# Minibinder design against Csm2

The target is the CRISPR system Cms protein Csm2 from Euryarchaeota, a subunit of type III-A CRISPR interference complexes. The binder is a 69-residue minibinder. Every structure and every effect on binding described here is computed, not measured.

Target sequence: MMYKQDGRRGEARQEGGGQENSAIEDIKEEITQMSNLSELDIEDIAKEGGYADRIGEAFKNRKDKDKIKTTQLRKFFDETKTIERKLKRGDKGWNDIKTDFYLLRPKLAYSNARGLIPKDFFLLLSECMKRVDTGKNNDKQKEENYKRFVTFLEAIVAYFKYYNPKSN

Starting binder: SYVRALRRNLSERDFRRVGRAILVARMRELGYSEEIIEAYARLFNEPSDDGDSEEALDYGEAFLDELLQ

The site is a largely helical surface where the target's Y102, L103, P106, A109, Y110 and F122 offer nonpolar contact among the basic K98, R105, K107 and K119. The starting binder covers it mainly with helix 3 (E35, I36, Y40, L43) and helix 4 (D58, Y59, A62, F63, E66).

Each variant is made from the template, the best design so far, and compared with it. All edits are to the binder.

## A62V+F63L

A62V+F63L, within the binding region, is predicted to strongly disfavor binding. In helix 4, V62 keeps alanine's contacts with the target's A109 and Y110 and adds A113. F63 lies against target R105 and P106, whereas L63 only grazes P106, and the binder settles differently. Losing the broad aromatic face may cost more than valine adds. The starting design remains the template.

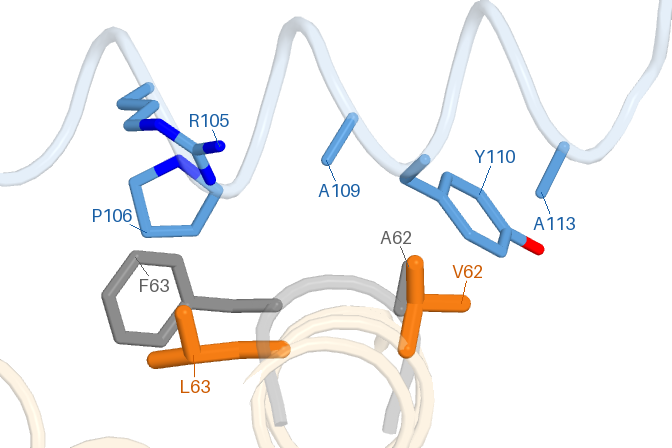
A62V+F63L near target R105, P106, A109, Y110 and A113, with old side chains gray, new ones orange and target residues blue. These views use one predicted model apiece and draw its polar contacts as dashes; a bond that most other predictions lack is treated as absent in the text.

## D50S+E66Y

Predicted binding after D50S+E66Y improves. Loop position 50 has no lasting contact in either form. In helix 4, E66 forms a salt bridge with target K119 and touches F122; Y66 gives up the bridge, rests against F122 and L123, and hydrogen-bonds to S126. The binder repositions, and its Q69 picks up a hydrogen bond to K119. An aromatic ring plausibly suits this nonpolar patch better than a carboxylate. Both edits enter the template.

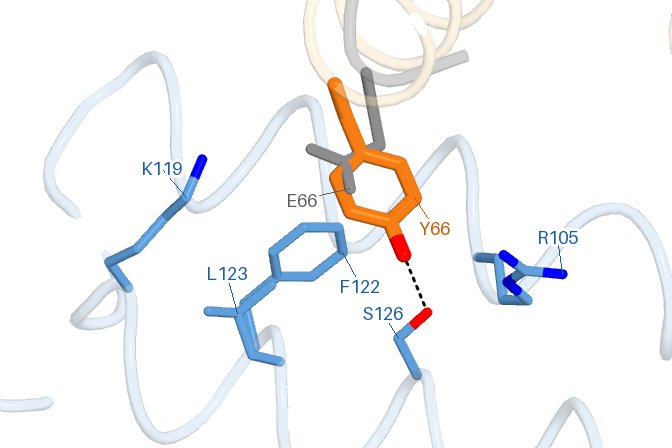
E66Y near target K119, F122, L123 and S126.

## I36V+Q69R

Applied to the template, I36V+Q69R strongly disfavors binding in the prediction. V36 in helix 3 still touches target Y102, though with a shorter side chain. Near the binder's C-terminus, R69 loses glutamine's hydrogen bond to target K119 and finds no other partner. A positive charge may be unwelcome beside that lysine. The template stands.

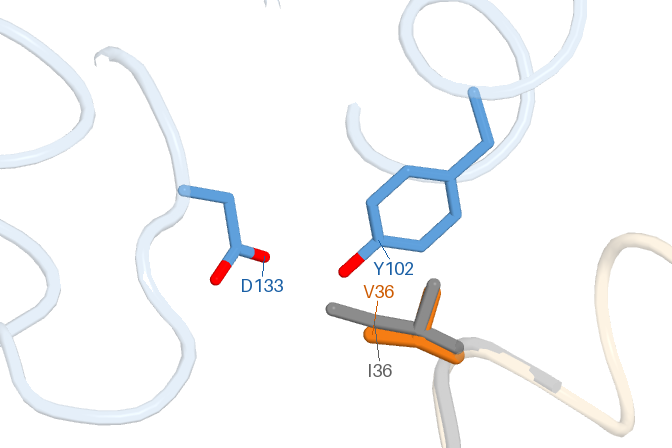
I36V near target Y102 and D133.

## S33P+I36E

S33P+I36E raises predicted affinity. In the loop before helix 3, S33 has no stable contact, while P33 sits against target G135. E36 keeps isoleucine's contact with target Y102 and adds a salt bridge to R105. Glutamate seems well suited here, with methylenes for the ring and a charged tip for the arginine. As the binder adjusts, its F63 reaches A109 and its Y66 loses the hydrogen bond to S126. Both edits are carried forward.

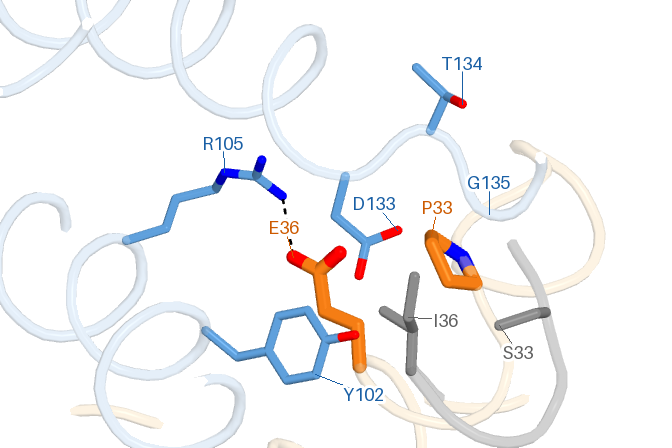
S33P+I36E near target Y102, R105 and G135.

## E36S+L43N

At the interface, E36S+L43N is predicted to weigh heavily against binding. S36 hydrogen-bonds to target D133 but lets go of Y102 and R105. In helix 3, L43 covers target L103 and P106, while polar N43 makes only glancing contacts. The binder moves, also losing the E35 salt bridge to target K98 and the Y40 hydrogen bond to the Y102 backbone. The new hydrogen bond is probably poor compensation, and neither edit is kept.

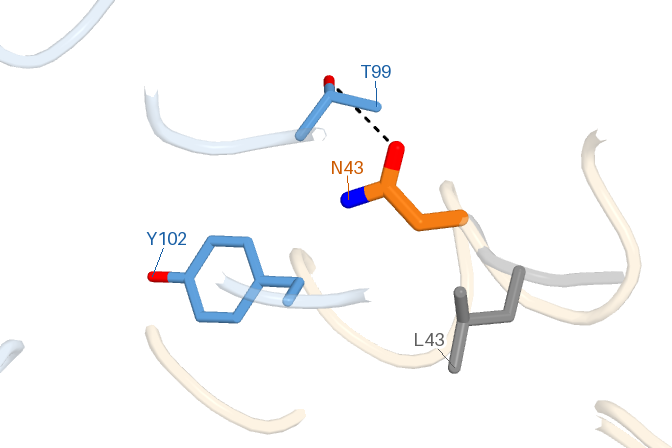
L43N near target T99 and Y102, with the old binder laid onto the new pose.

## L43Y+E55F

Modelled binding after L43Y+E55F deteriorates sharply. No reliable complex emerges, so the new contacts are unknown. In the template, L43 fits against target L103 and P106, and E55 in helix 4 only brushes Y110. Tyrosine may be too bulky for the leucine's space, although the added phenylalanine could also be responsible. The template is unchanged.

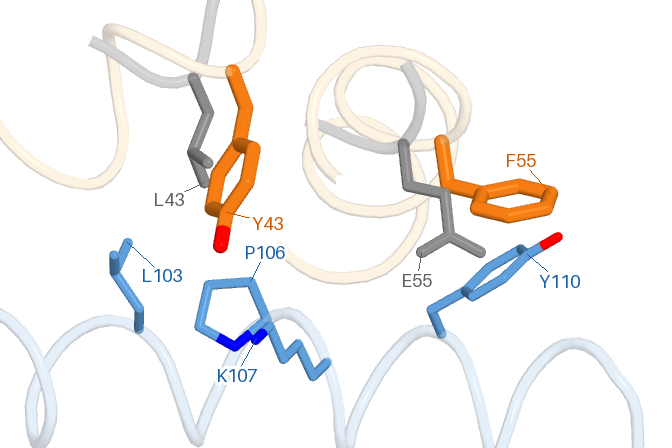
L43Y+E55F near target L103, P106, K107 and Y110.

## E35G+E36D

On the template, E35G+E36D is expected to strongly disfavor binding. The template's E35 and E36 both touch target Y102 and pair with K98 and R105, respectively; the variant cannot be placed with confidence. Glycine removes one charge and tends to weaken helices, while aspartate keeps the other charge with less reach. Both edits are dropped.

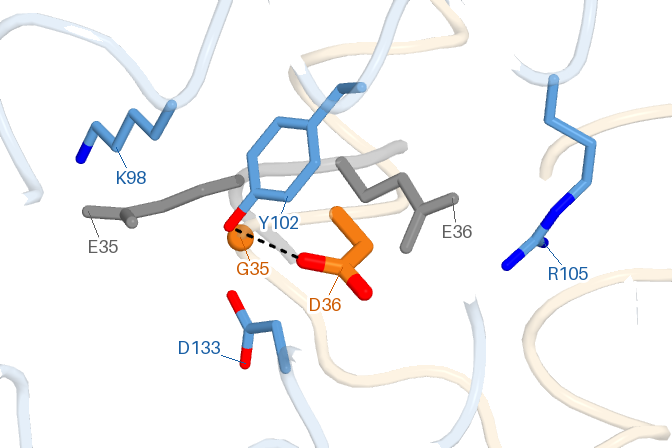
E35G+E36D near target K98, Y102 and R105.

## E36K+Y59F+A62R+F63M

E36K+Y59F+A62R+F63M greatly lowers predicted affinity, leaving no dependable binding geometry. K36 reverses the charge facing target R105, and R62 puts a long cation where alanine meets A109 and Y110. F59 removes the hydroxyl from a ring lying along target P106, K107 and Y110, and M63 removes the ring beside R105, P106 and A109. Repulsion and crowding are plausible causes. The template stands.

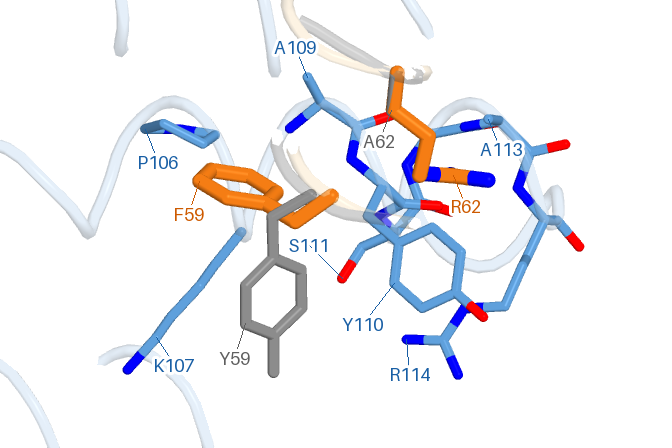
Y59F and A62R near target P106, K107, A109 and Y110, with the variant laid onto the template's pose.

## Y40M+A62Y

Within the binding region, Y40M+A62Y strongly disfavors predicted binding. M40 touches target Y102, L103 and P106 but cannot make tyrosine's hydrogen bond to the Y102 backbone. Y62 trades target A109 for A113 while keeping Y110. Nearby, binder Y59 loses P106 and F63 loses A109, suggesting that the large ring props helix 4 away. Binder E35 also comes close to the like-charged target D133. Neither edit is adopted.

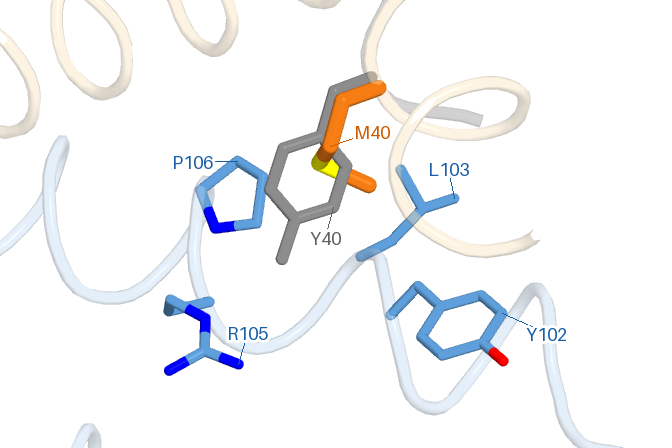
Y40M near target Y102, L103 and P106.

## Y40N+L43M+N45S+E46M

With Y40N+L43M+N45S+E46M, computed binding improves. N40 gives up the hydrogen bond to the target's Y102 backbone and only skims the surface, so that bond appears dispensable. M43 retains leucine's contacts with L103 and P106. Positions 45 and 46 have no steady partner before or after.

Binder Y32 now rests against target R105 and K130, and P33 reaches D133, while A62 loses A109. A smaller residue at 40 and a flexible one at 43 may let that loop seat better, though no edit can be credited alone. All four join the template.

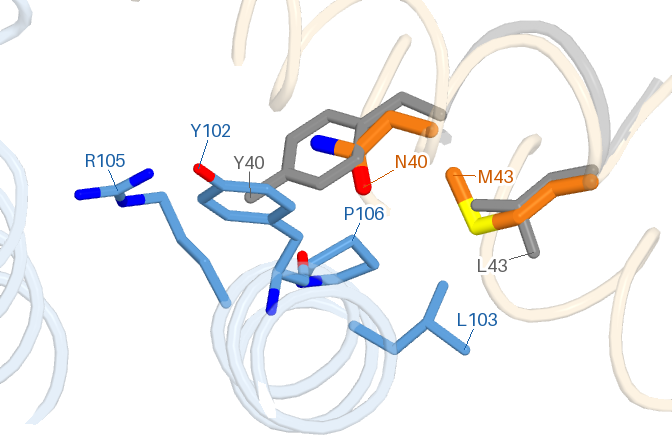
Y40N and L43M near target Y102, L103, R105 and P106.

## A39I+D58V

Applied to the template, A39I+D58V is about neutral for predicted binding. In helix 3, I39 extends alanine's contact with target Y102 to T99 and L103. V58 touches target Y110, as aspartate does, and binder Y32 loses K130. Gains and losses may cancel, or both positions may simply be tolerant. The template is retained.

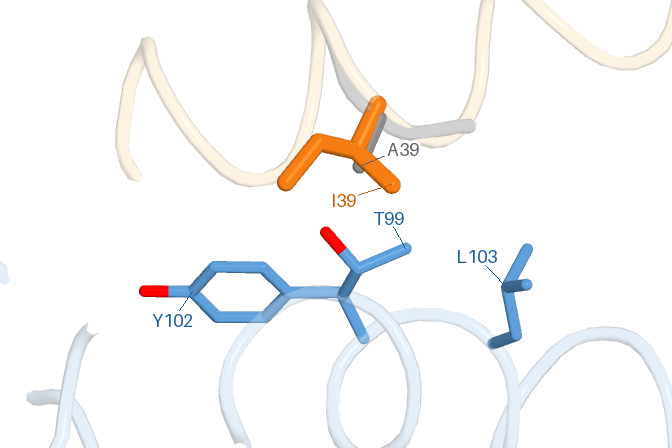
A39I near target T99, Y102 and L103.

## E36M+D58W

E36M+D58W lowers computed affinity. M36 preserves the contact with target Y102 but cannot form the salt bridge to R105, and W58 finds no partner beyond Y110 despite its size. Binder Y32 gains a hydrogen bond to R105 and A62 regains A109, yet these apparently do not make up for the lost charge pair. The edits are not kept.

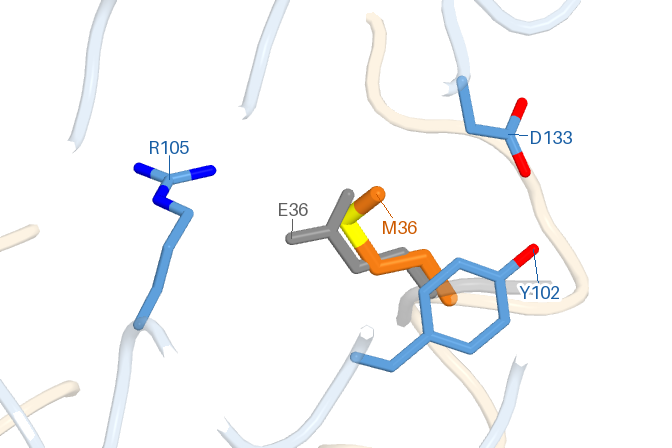
E36M near target Y102 and R105.

## E35D+D58K+A62G+Q69Y

In the binding region, E35D+D58K+A62G+Q69Y is predicted to be strongly unfavorable. D35 keeps the salt bridge to target K98 and still touches Y102, and K58 still meets Y110. G62 loses Y110 and only grazes A109, while Y69 loses the hydrogen bond to K119. These losses may combine with a glycine-weakened helix and added positive charge near a basic surface. The template stands.

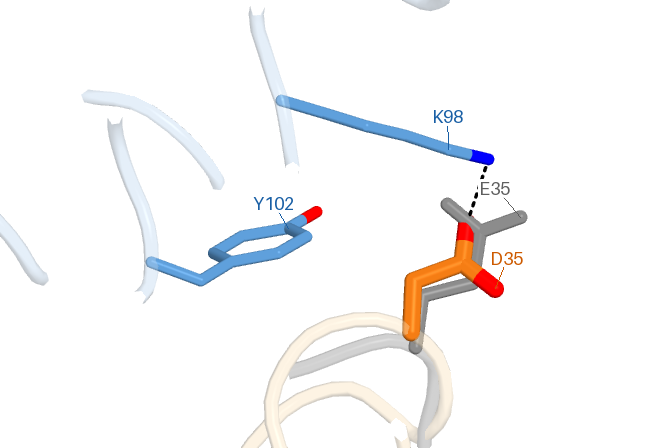
E35D near target K98 and Y102.

## E36T+N40Y+P47D+Y59M

Expected binding after E36T+N40Y+P47D+Y59M deteriorates greatly, and the binder's placement is uncertain. T36 lacks the charge that pairs with target R105, and M59 lacks the ring that spans P106, K107 and Y110. Y40 restores a residue that earlier templates accommodate, and loop residue P47 has no stable contact to lose. Positions 36 and 59 are thus the likelier causes. No edit is carried forward.

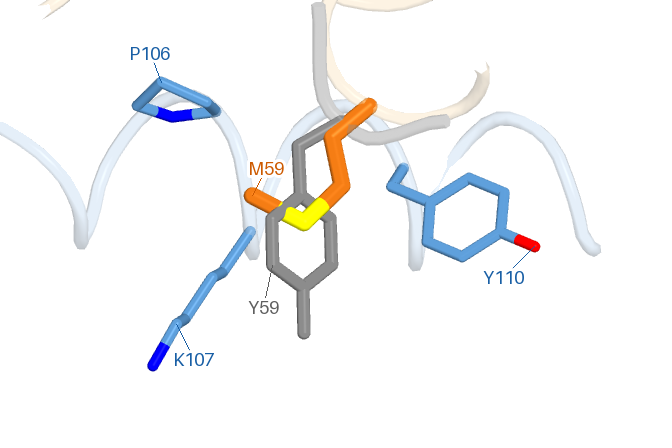
Y59M near target P106, K107 and Y110.

## P33Y+N40A+A62M+Y66F

Applied to the template, P33Y+N40A+A62M+Y66F strongly disfavors modelled binding, with no trustworthy complex to inspect. Larger side chains replace P33, against target D133 and G135, and A62, against Y110; either could crowd the interface. A40 trims a marginal contact, and F66 retains the ring that faces target F122 and L123, so these look milder. The template is unchanged.

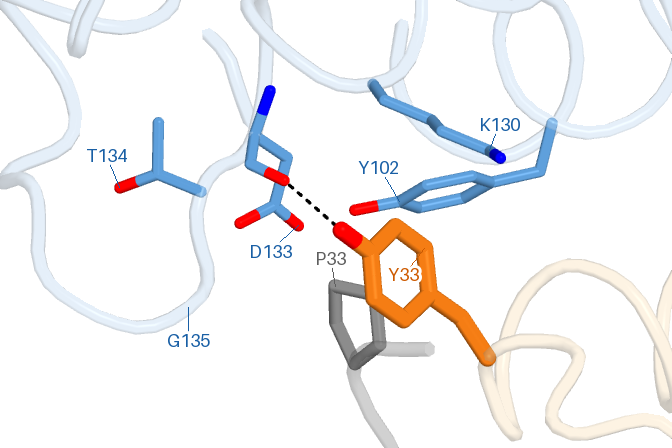
P33Y near target D133, T134 and G135.

## P33S+E36T+P47D+Y59M

P33S+E36T+P47D+Y59M sharply lowers predicted affinity, and no convincing arrangement is found. S33 removes the proline that meets target D133 and G135. The other edits recur from the earlier variant with N40Y, which suggests that they are the shared problem, probably through loss of the R105 salt bridge or of the ring over P106 and Y110. The template stands.

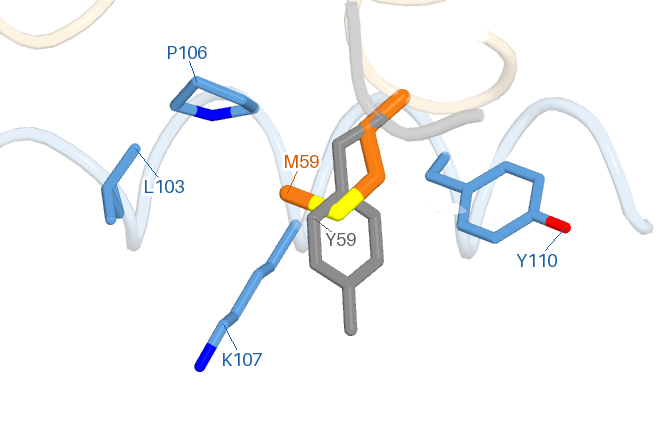
Y59M near target L103, P106, K107 and Y110.

## E35Q+Y59M+F63L+Y66W

At the interface, E35Q+Y59M+F63L+Y66W strongly disfavors computed binding, and the new contacts cannot be assigned. Q35 neutralizes the partner of target K98, M59 and L63 remove both rings around P106, and W66 enlarges the ring facing F122 and L123. Y59M and F63L each appear in other losing variants, which points toward a need for aromatic coverage of P106. None is kept.

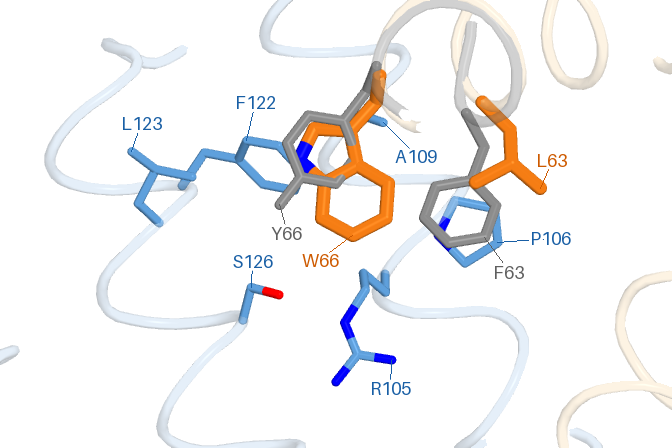
F63L and Y66W near target R105, P106, F122 and L123, with the variant laid onto the template's pose.

## E35L+E36L+N40Q+A62V

Predicted binding after E35L+E36L+N40Q+A62V falls steeply, without a well-defined complex. Leucines could in principle cover target Y102, but they cannot pair with K98 and R105. Q40 lengthens a marginal side chain, and V62 adds branching beside target Y110. Removing both acids is a likely contributor. The template is retained.

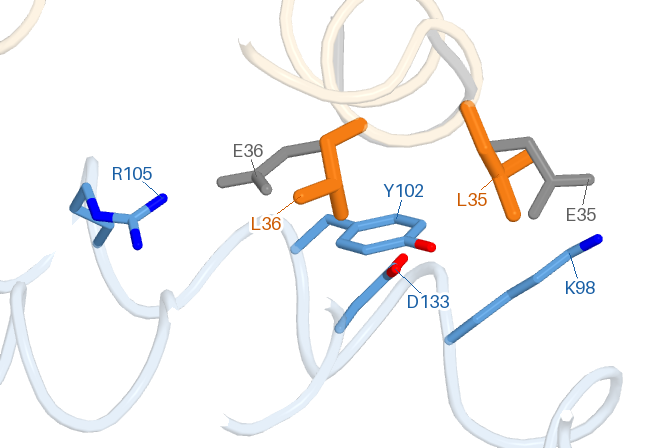
E35L and E36L near target K98, Y102 and R105, with the variant laid onto the template's pose.

## Y32W+A62S

On the template, Y32W+A62S is predicted to strongly disfavor binding, and no credible placement results. Y32 rests against target R105 and K130, where tryptophan may be too large. S62 adds a hydroxyl where alanine's methyl meets target Y110, and serine is less favorable in a helix. The template's contacts do not readily explain so large a drop. Both edits are discarded.

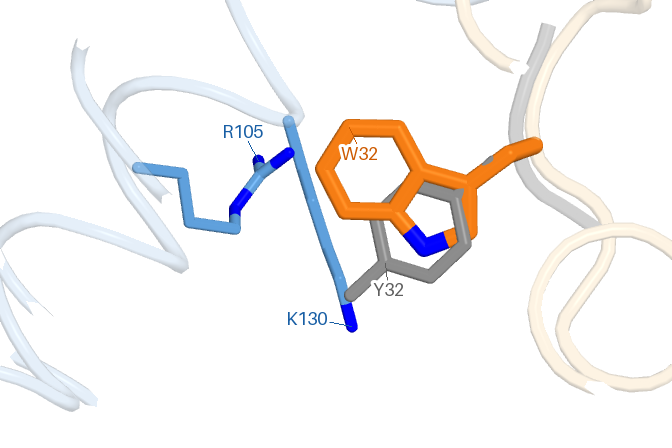
Y32W near target R105 and K130, with the variant laid onto the template's pose.

## Best design

The best design carries S33P+I36E+Y40N+L43M+N45S+E46M+D50S+E66Y. It is predicted to bind far better than the start, with a confidently modelled interface.

Final sequence: SYVRALRRNLSERDFRRVGRAILVARMRELGYPEEEIEANARMFSMPSDSGDSEEALDYGEAFLDYLLQ

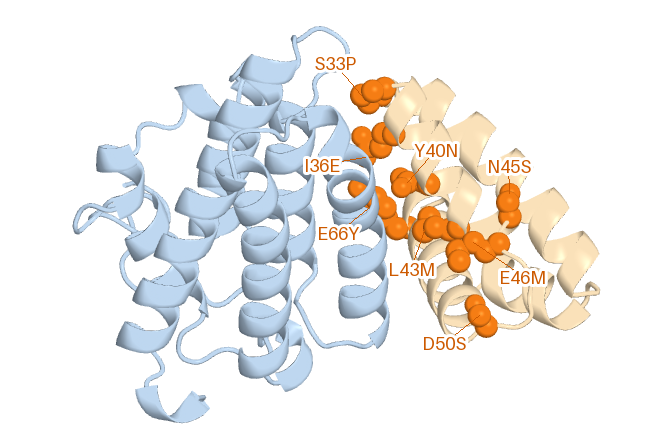
The whole final complex, with the target pale blue, the binder pale orange and side chains that differ from the start as orange spheres.

## What Csm2 wants from a binder

The predictions favor a nonpolar center flanked by charge pairs, although the edits come in groups and each position's role is inferred. On helix 3, they favor glutamates at 35 and 36, which lie against target Y102 and pair with K98 and R105. Position 43 suits methionine or leucine over target L103 and P106, and position 40 needs little direct contact.

On helix 4, they favor aromatic rings at 59 and 63 around target P106, alanine at 62 beside Y110, and tyrosine at 66 against F122 and L123. At the edges, binder Y32 and P33 engage target R105, K130, D133 and G135, and Q69 offers a neutral hydrogen-bonding partner to K119. Positions 39 and 58 appear to accept modest hydrophobic side chains without a net gain.

The predictions argue against removing the acids at 35 and 36, replacing the central rings with aliphatic side chains, or adding positive charge opposite this basic surface. They also discourage asparagine or tyrosine at 43 and any of the tested departures from alanine at 62, whether larger, smaller or more polar.